# Nanobody variants against a Pseudoalteromonas isomerase

The target is 5-carboxymethyl-2-hydroxymuconate Delta-isomerase from Pseudoalteromonas.

Target sequence: MPHFILEHSANLPIETEALVSQVQQFACACGLFDPTSVKTRAVAFEHFQLGDGKQGFIHLQIHMMAGRTLEQKQMLTEGALKLLLAKVGEHFALSVHCYDLLSDIYRKN

Starting nanobody, numbered sequentially like the target: QVQLVETGGGLVQAGGSLRLSCATSGFDFVSLRAGWYRQAPGKERELVASINLVGGIEYADSVKGRFTISRDNAKNTISLEMNSLKPDDTAVYYCNILVLLDGIENNWGQGTQVTVSS

Predicted structure:
């Protein structure tokens, strides 16, 4: 059930499909999720502005069911950040954040 | 590329203890899983202990309660503390790291011999 959402500038030095695949593989192998429930996607922003002068950006949102510990969340977001850095390098502004979903208000088929 | 160096093997009497260490280096990669495997003569390589990205640990039934895996991310090391050793623990012990590069890749050290005499 986790959703991995890549928001990024339209100028990535890697094919977006490849990046989505890399994030999917990371999510499936990190040890927190049933691989069959992982959903990964990307959206490109044609128009953006960055205060730090970086070439572009990637922000990864991870929406997952509540119940993981703070340490698990830290390891997840730190690992994801290392992945993004390895794929696009230091000229991109990179950030990762995870969000708890409440089971009482989450629905799926 | 990723380099793995095992240390700490040797000859020990049954009931004794050893601590294996695996130093990792090369480049910044996401380590999805790190662990120790072993291979006795004429047998297939088998999992001994592993630790995943988020700290989940798995042990082989044969070593549970006797062996302890740990990871020090600051020193890029993975350790295996082996207590109450038995002759059946005799094997070459390999450090393993599962990394995500272009795909998921296993990386192995050269191995370190552990010999437990009765």
């Amino acid at each position: 059930m986790p959703h991995f959402i890549l928001e990024h500038s339209a100028n990535l030095p890697i094919e977006t499909e490849a990046l989505v695949s890399q994030v999917q593989q990371f999510a499936c192998a990190c040890g927190l999720f049933d691989p069959t429930s992982v959903k990964t996607r990307a959206v490109a922003f044609e128009h953006f502005q960055l205060g730090d002068g970086k070439q572009g950006f990637i922000h990864l949102q991870i929406h997952m069911m509540a119940g993981r510990t703070l340490e698990q969340k830290q390891m997840l977001t730190e690992g994801a950040l290392k992945l993004l850095l390895a794929k696009v390098g230091e000229h991109f502004a990179l950030s990762v954040h995870c969000y708890d979903l409440l089971s009482d208000i989450y629905r799926k088929n | 590329q990723v380099q793995l160096v095992e240390t700490g093997g040797g000859l020990v009497q049954a009931g004794g203890s050893l601590r294996l260490s695996c130093a990792t280096s090369g480049f910044d990669f996401v380590s999805l899983r790190a662990g120790w495997y072993r291979q006795a003569p004429g047998k297939e390589r088998e999992l001994v202990a592993s630790i995943n990205l988020v700290g989940g640990i798995e042990y082989a039934d044969s070593v549970k309660g006797r062996f302890t895996i740990s990871r020090d991310n600051a020193k890029n090391t993975i350790s295996l503390e082996m207590n109450s050793l038995k002759p059946d623990d005799t094997a070459v012990y390999y450090c393993n790291i599962l990394v995500l590069l272009d795909g998921i890749e296993n990386n192995w050290g050269q191995g370190t011999q552990v010999t437990v005499s009765s």

All structures and outcomes here are computed predictions about the binding interface, not measurements.

## The rim near target Cys30 and Gln22

In the starting binder, the first baseline, Asn52 grazes target Cys30 and Gly31, and Gly103 grazes target Gln22 and Gln25. Is p.Asn52Thr/p.Gly103Ile likely to harm binding?

Result: Yes, it is predicted to be very harmful. The variant finds no reliable pose. Branched side chains may crowd the rim, but the two changes cannot be separated.

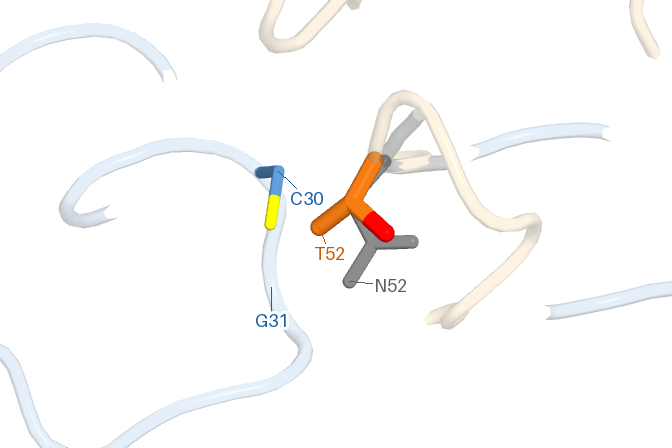
The p.Asn52Thr site beside target Cys30 and Gly31, with the old side chain gray, the new one orange and target residues blue. In every panel, a dashed line is a polar contact in that particular model; the discussion ignores those that don't recur across predictions.

Binder Leu101 makes backbone hydrogen bonds to target Gln22 and Lys87, Asp102 makes one to Gln22, and Gly103 lies at the rim. What verdict would you give p.Leu101Val/p.Asp102Gly/p.Gly103Asn?

Result: Unfavourable; predicted binding goes down. Val101 bonds only to Lys87, Gly102 keeps its bond and Asn103 stays peripheral. A smaller side chain at 101 or a floppier loop could be responsible.

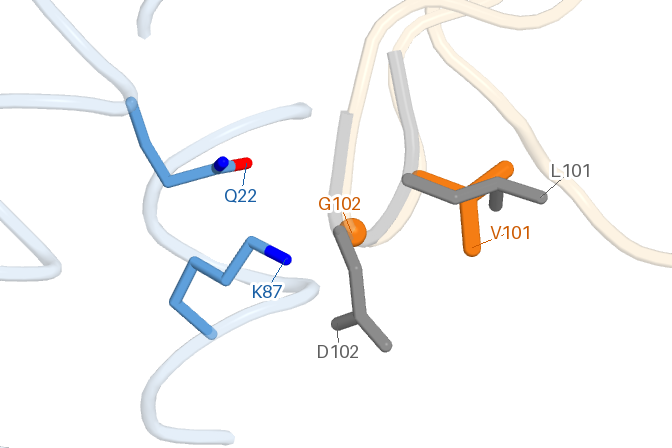
Changes p.Asp102Gly and p.Leu101Val with target Gln22 and Lys87.

Binder Asn52 only brushes target Cys30 and Gly31. Where does p.Asn52Gln belong: stronger binder, weaker binder or no change?

Result: Weaker binder, by prediction, with no dependable placement on the target. Glutamine is the same amide on a longer stem, so space here may be limited.

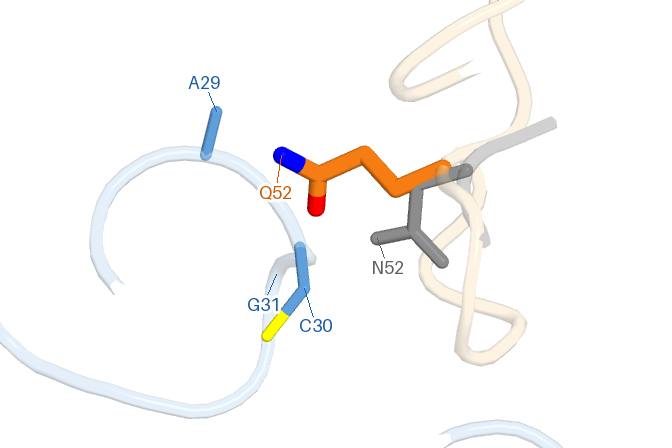
Change p.Asn52Gln near target Ala29, Cys30 and Gly31.

## The face around target Phe26

Binder Leu53 rests against target Phe26 and Cys30. Could you assess whether p.Leu53Met makes a better or a worse binder?

Result: A worse binder in the model. Met53 keeps both partners and binder Val54 adds target Met75, so the contacts do not explain the drop. Leucine's branched shape may simply fit better.

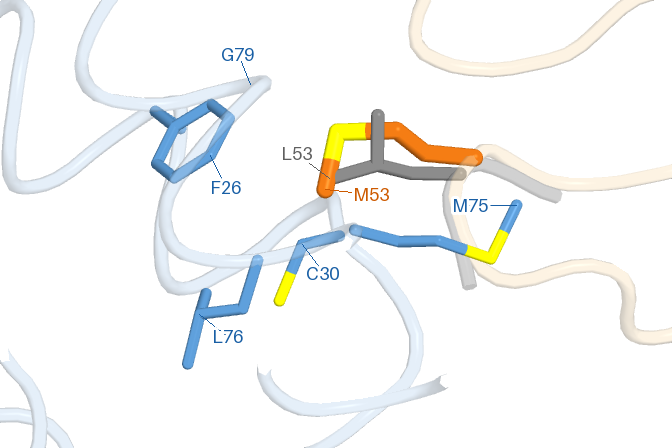
Change p.Leu53Met among target Phe26, Cys30, Met75, Leu76 and Gly79.

Binder Leu100 nestles among target Gln22, Gln25, Phe26 and Leu83. Is p.Leu100Trp likely to harm binding?

Result: Yes, the expected harm is large, and no credible complex emerges. Tryptophan's rigid double ring is probably too bulky for a site that accommodates leucine.

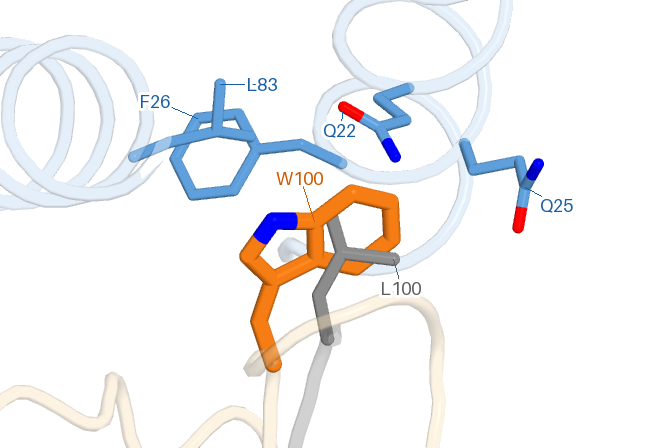
Change p.Leu100Trp with target Gln22, Gln25, Phe26 and Leu83.

Binder Leu32 lies on target Phe26 and Ala29. What is the verdict on p.Leu32Met?

Result: Favourable; predicted binding goes up. Met32 keeps those partners and also reaches target Cys30, so the longer, flexible side chain seems to cover more of this nonpolar patch. The change enters the baseline.

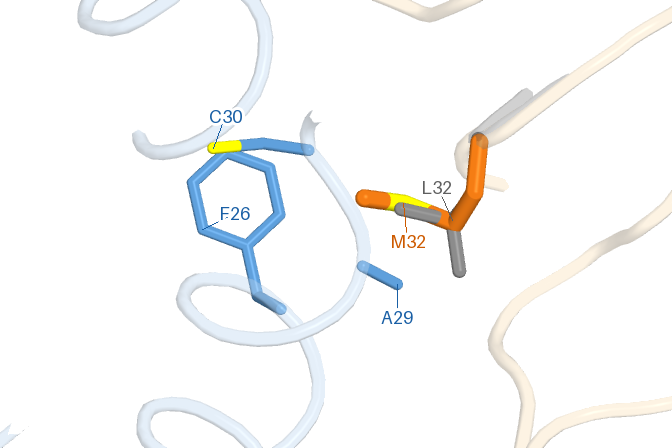
Change p.Leu32Met against target Phe26, Ala29 and Cys30.

Binder Met32 and Leu53 share target Phe26 and Cys30, while Ile104 skims target Gln25 and Ala29. Is p.Met32Leu/p.Leu53Val/p.Ile104Pro stronger, weaker or unchanged?

Result: Weaker, as modelled. Leu32 gives up Cys30, Val53 keeps its partners and Pro104 skims only Gln25. Binder Asn52 gains target Cys30 and Leu100 gains Gln22, while Val54 loses Gln72. Undoing the methionine probably contributes, though the other changes may too.

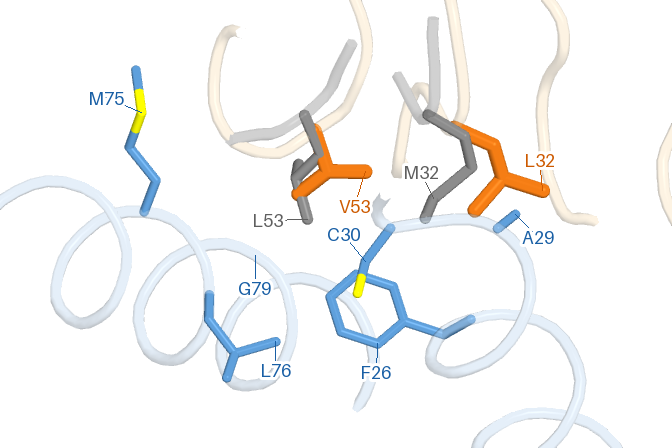
Changes p.Leu53Val and p.Met32Leu around target Phe26, Ala29 and Cys30.

Binder Val30 meets target Phe26, Lys82 and Leu83, Ile57 has no lasting contact, and Leu100 meets target Gln25, Phe26 and Leu83. Does p.Val30Phe/p.Ile57Thr/p.Leu100Phe make a better or a worse binder?

Result: A much worse binder in prediction, without a trustworthy pose. Two new rings directed at the same patch could overfill it, although no change is isolated.

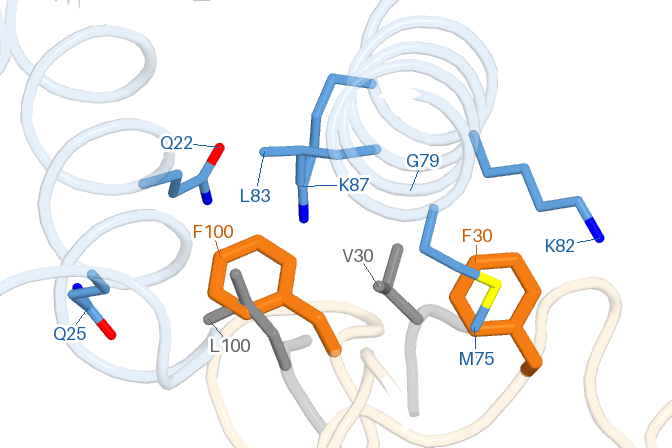
Changes p.Leu100Phe and p.Val30Phe near target Gln25, Gly79, Lys82 and Leu83.

## CDR3 and its neighbours along the target helices

Binder Phe29 makes a backbone hydrogen bond to target Lys82, Leu101 makes them to target Gln22 and Lys87, and Gly103 grazes Gln22 and Gln25. Is p.Phe29Lys/p.Leu101Phe/p.Gly103Val likely to harm binding?

Result: No, it is predicted to help, and all three changes join the baseline. Phe101 lies against target Ala86 and Lys87 and keeps the Lys87 bond, while Lys29 and Val103 make only glancing contact. Binder Asp102 and Ile104 now form backbone hydrogen bonds to Gln25, the Gln22 bonds disappear, and binder Val30 leaves target Phe26. Ring packing and a reseated CDR3 plausibly share the credit.

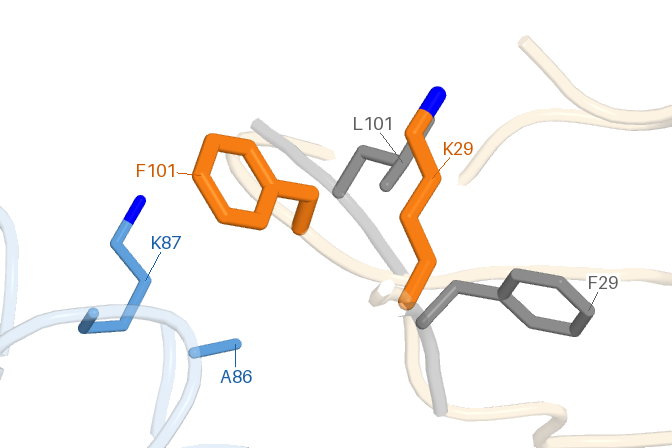
Changes p.Leu101Phe and p.Phe29Lys, with target Ala86 and Lys87.

Binder Leu100 sits against target Gln25, Phe26 and Leu83. What verdict suits p.Leu100Lys?

Result: Strongly unfavourable; predicted binding falls steeply and the placement becomes uncertain. Burying a charge beside Phe26 and Leu83 is probably costly, suggesting that this site needs nonpolar character as well as fit.

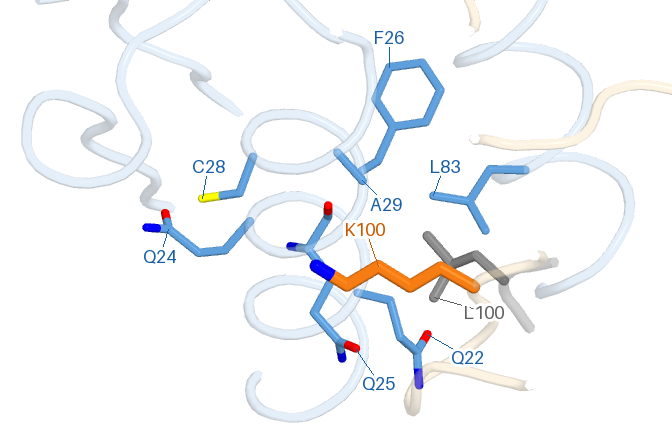
Change p.Leu100Lys laid onto the baseline pose, near target Gln25, Phe26 and Leu83.

Binder Val54 touches target Leu32 and Leu76, Leu100 occupies its site by target Phe26, and Ile104 bonds through the backbone to Gln25. Which bin takes p.Val54Ile/p.Leu100Tyr/p.Ile104Val: stronger, weaker or no change?

Result: Much weaker, by prediction, with no convincing pose. Tyr100 is the natural suspect, given how tryptophan fares there, but the other two changes are not cleared.

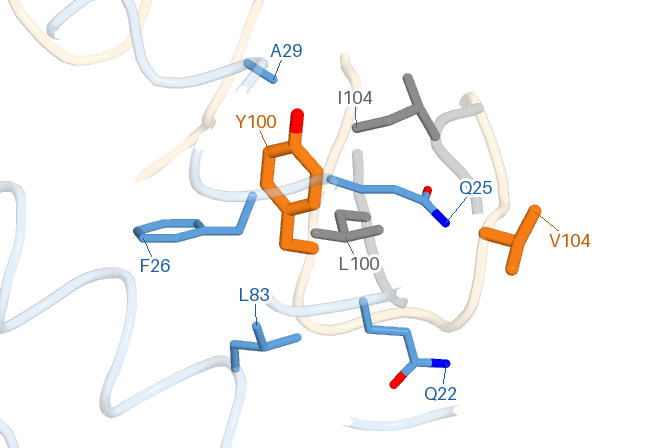
Changes p.Leu100Tyr and p.Ile104Val near target Gln25, Phe26, Ala29 and Leu83.

Binder Met32, Leu53 and Leu100 all press on target Phe26. Could you judge whether p.Met32Leu/p.Leu53Tyr/p.Leu100Ala gives a better or a worse binder?

Result: A far worse binder is expected, and its position is unresolved. Alanine may leave a hollow while tyrosine adds bulk nearby, disturbing the nonpolar core from several sides.

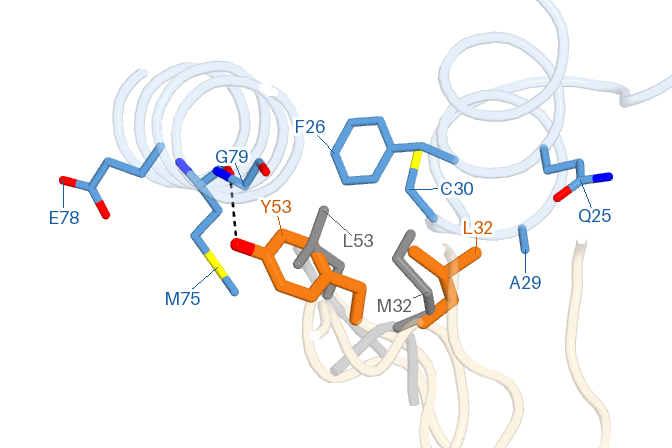
Changes p.Leu53Tyr and p.Met32Leu near target Phe26, Ala29, Cys30 and Met75.

Binder Lys29 just reaches target Lys82, while Leu53 and Leu100 flank target Phe26. Is p.Lys29Glu/p.Leu53Phe/p.Leu100Trp likely to harm binding?

Result: Yes, severely, according to the model, which again finds no reliable complex. Trp100 is damaging by itself on the starting binder and could suffice here, masking any attraction between Glu29 and Lys82.

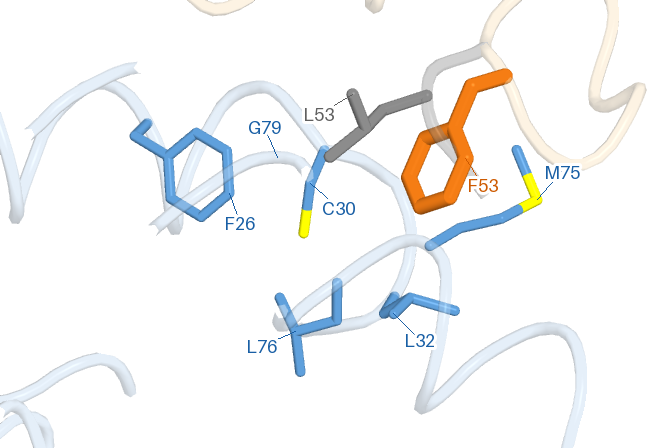
Change p.Leu53Phe among target Phe26, Cys30, Leu32 and Met75.

## The periphery and the target's lysines

Binder Leu98 and Asn106 have no persistent contact with the target. What verdict would you give p.Leu98Glu/p.Asn106Ser?

Result: Favourable; computed binding rises, and both changes pass into the baseline. Neither new residue contacts the target steadily. Binder Val30 gains target Gly79, and Val54 trades target Leu76 for Gly31. These shifts do not clearly explain the gain, which may come indirectly from the shape of CDR3.

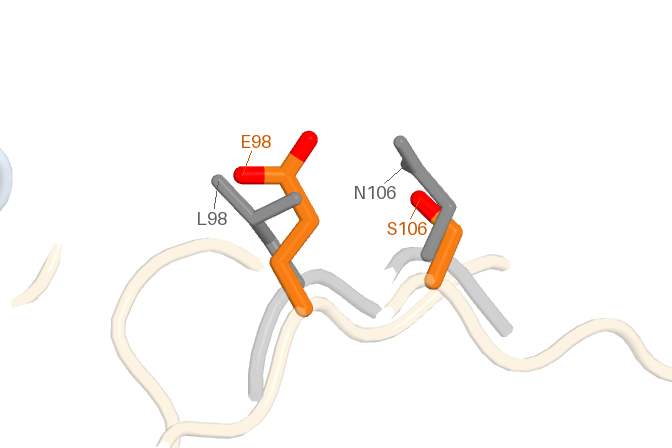
Changes p.Leu98Glu and p.Asn106Ser, with no target residue close enough to draw.

Binder Val30 contacts target Gly79, Lys82 and Leu83, while Asp102 has a backbone hydrogen bond to target Gln25 and a salt bridge to Lys87. Is p.Val30Phe/p.Asp102Glu stronger, weaker or unchanged?

Result: Far weaker in prediction. Phe30 gains Phe26 but loses Leu83. Glu102 keeps the hydrogen bond without the salt bridge, and binder Phe101 no longer packs against target Ala86 and Lys87. Either longer side chain might dislodge this end of the interface.

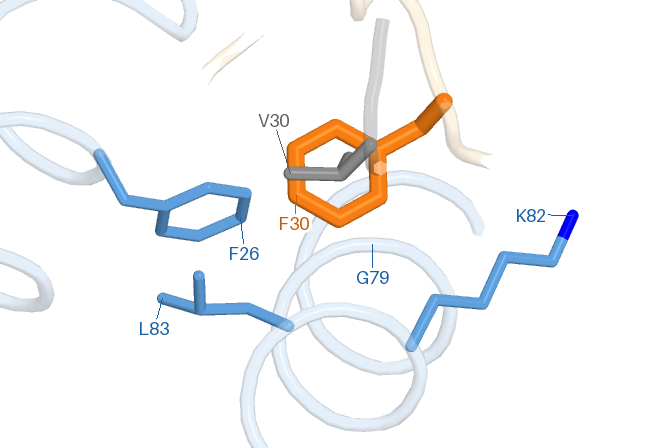
Change p.Val30Phe with target Phe26, Gly79, Lys82 and Leu83.

Binder Lys29 makes only slight contact with target Lys82. Does p.Lys29Arg give a better or a worse binder?

Result: Neither; predicted binding stays comparable, and the baseline keeps lysine. Arg29 forms a backbone hydrogen bond to Lys82 and binder Val54 regains target Leu76, with no clear benefit. This edge seems to tolerate either long, positive side chain.

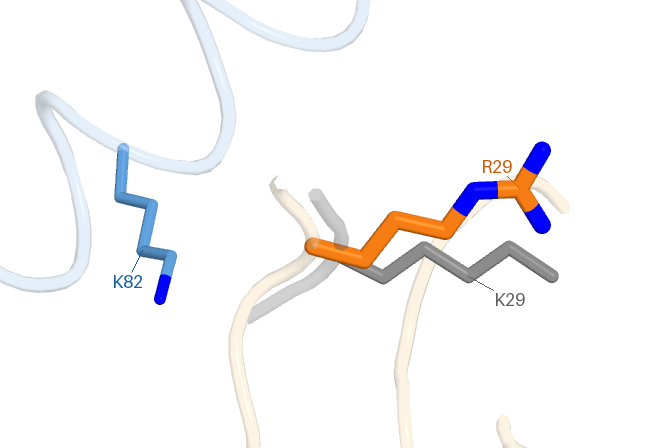
Change p.Lys29Arg beside target Lys82.

## The patch around target Cys30

Binder Leu53 rests on target Phe26 and Cys30, and Val103 brushes target Gln25. Is p.Leu53Phe/p.Val103Gly likely to harm binding?

Result: Yes, the predicted loss is large. Phe53 adds target Met75 and Gly79, and Gly103 stays marginal. However, binder Val30 shifts from Gly79 to Phe26, and Ile104 loses its Gln25 bond. The ring may displace its neighbours, or glycine may loosen CDR3.

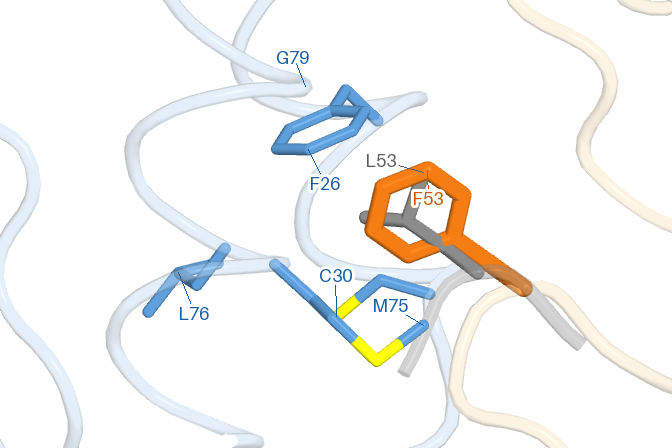
Change p.Leu53Phe among target Phe26, Cys30, Met75, Leu76 and Gly79.

Binder Met32 spans target Phe26, Ala29 and Cys30, with Val103 again at the edge by target Gln25. What is the verdict on p.Met32Leu/p.Val103Gly?

Result: Strongly unfavourable in the model. Leu32 loses Cys30, binder Val30 again moves from target Gly79 to Phe26, and both Asp102 and Ile104 lose their Gln25 bonds. Both variants that restore Gly103 lose the Ile104 bond, hinting that valine steadies the loop, though it is never tested alone.

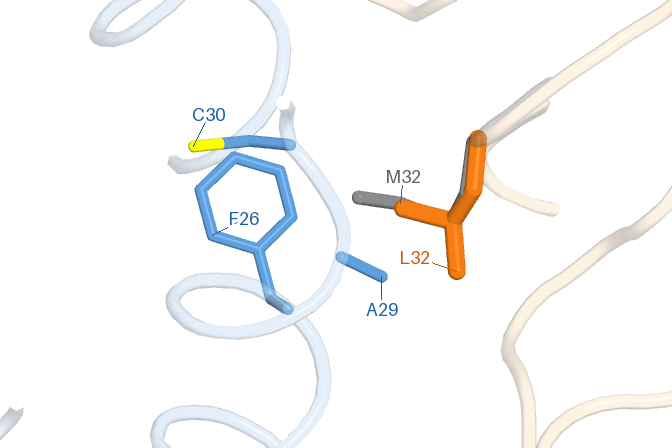
Change p.Met32Leu against target Phe26, Ala29 and Cys30.

Binder Val54 sits on the target loop at Gly31 and Leu32. Which bin takes p.Val54Leu: stronger, weaker or no change?

Result: Much weaker, as predicted. Leu54 keeps target Leu32, leaves Gly31 and reaches Cys30, Met75 and Leu76, while binder Val30 picks up target Phe26. The wider contact does not explain the loss; the larger side chain may nudge the binder out of its best fit.

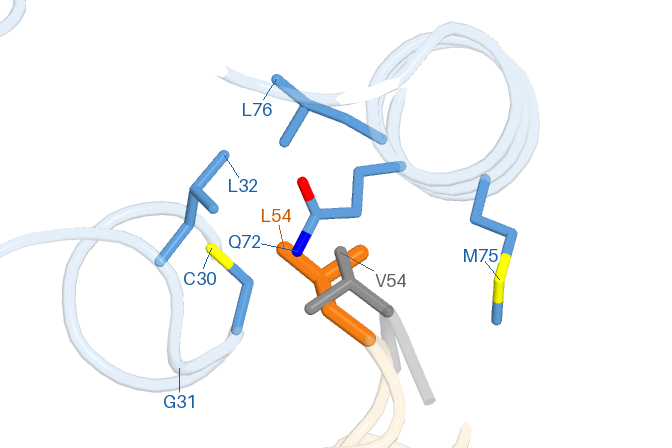
Change p.Val54Leu near target Cys30, Gly31, Leu32, Met75 and Leu76.

## The whole interface

The best design carries p.Phe29Lys/p.Leu32Met/p.Leu98Glu/p.Leu101Phe/p.Gly103Val/p.Asn106Ser. It is predicted to bind far better than the starting nanobody, with a confidently modelled interface.

Final sequence: QVQLVETGGGLVQAGGSLRLSCATSGFDKVSMRAGWYRQAPGKERELVASINLVGGIEYADSVKGRFTISRDNAKNTISLEMNSLKPDDTAVYYCNIEVLFDVIESNWGQGTQVTVSS

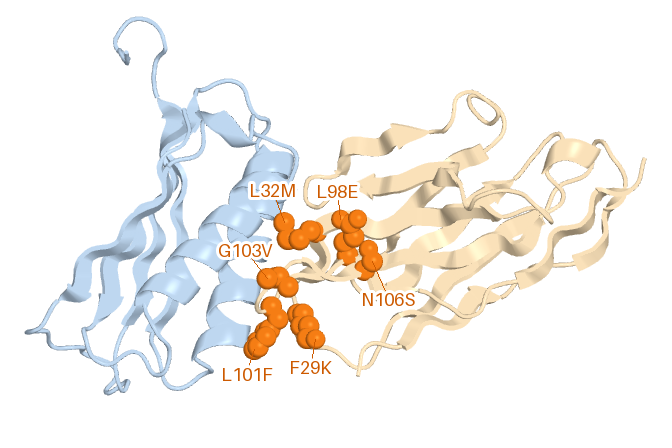
The final complex, with the target pale blue, the binder pale orange and side chains that differ from the start as orange spheres.

The predictions favour medium-sized nonpolar side chains around target Phe26: binder Met32 reaching Ala29 and Cys30, Leu53 on Cys30, and Leu100 between Gln25 and Leu83. Small valines suit the flanks, with binder Val30 against target Gly79, Lys82 and Leu83, and Val54 on target Gly31 and Leu32.

In CDR3, the favoured arrangement lays Phe101 on target Ala86 and Lys87, pairs Asp102 with the charge of Lys87, and ties Asp102 and Ile104 to Gln25 through backbone hydrogen bonds. Val103, Glu98 and Ser106 may support that shape, though each arrives alongside other changes.

The predictions argue against replacing binder Leu100, especially with tryptophan or lysine, against lengthening Asn52 or Val54, and against methionine at 53. Rings at 30 or 53 and a return to glycine at 103 also fare poorly, but are seen only in combinations. On this target, a close fit appears to matter more than touching additional residues.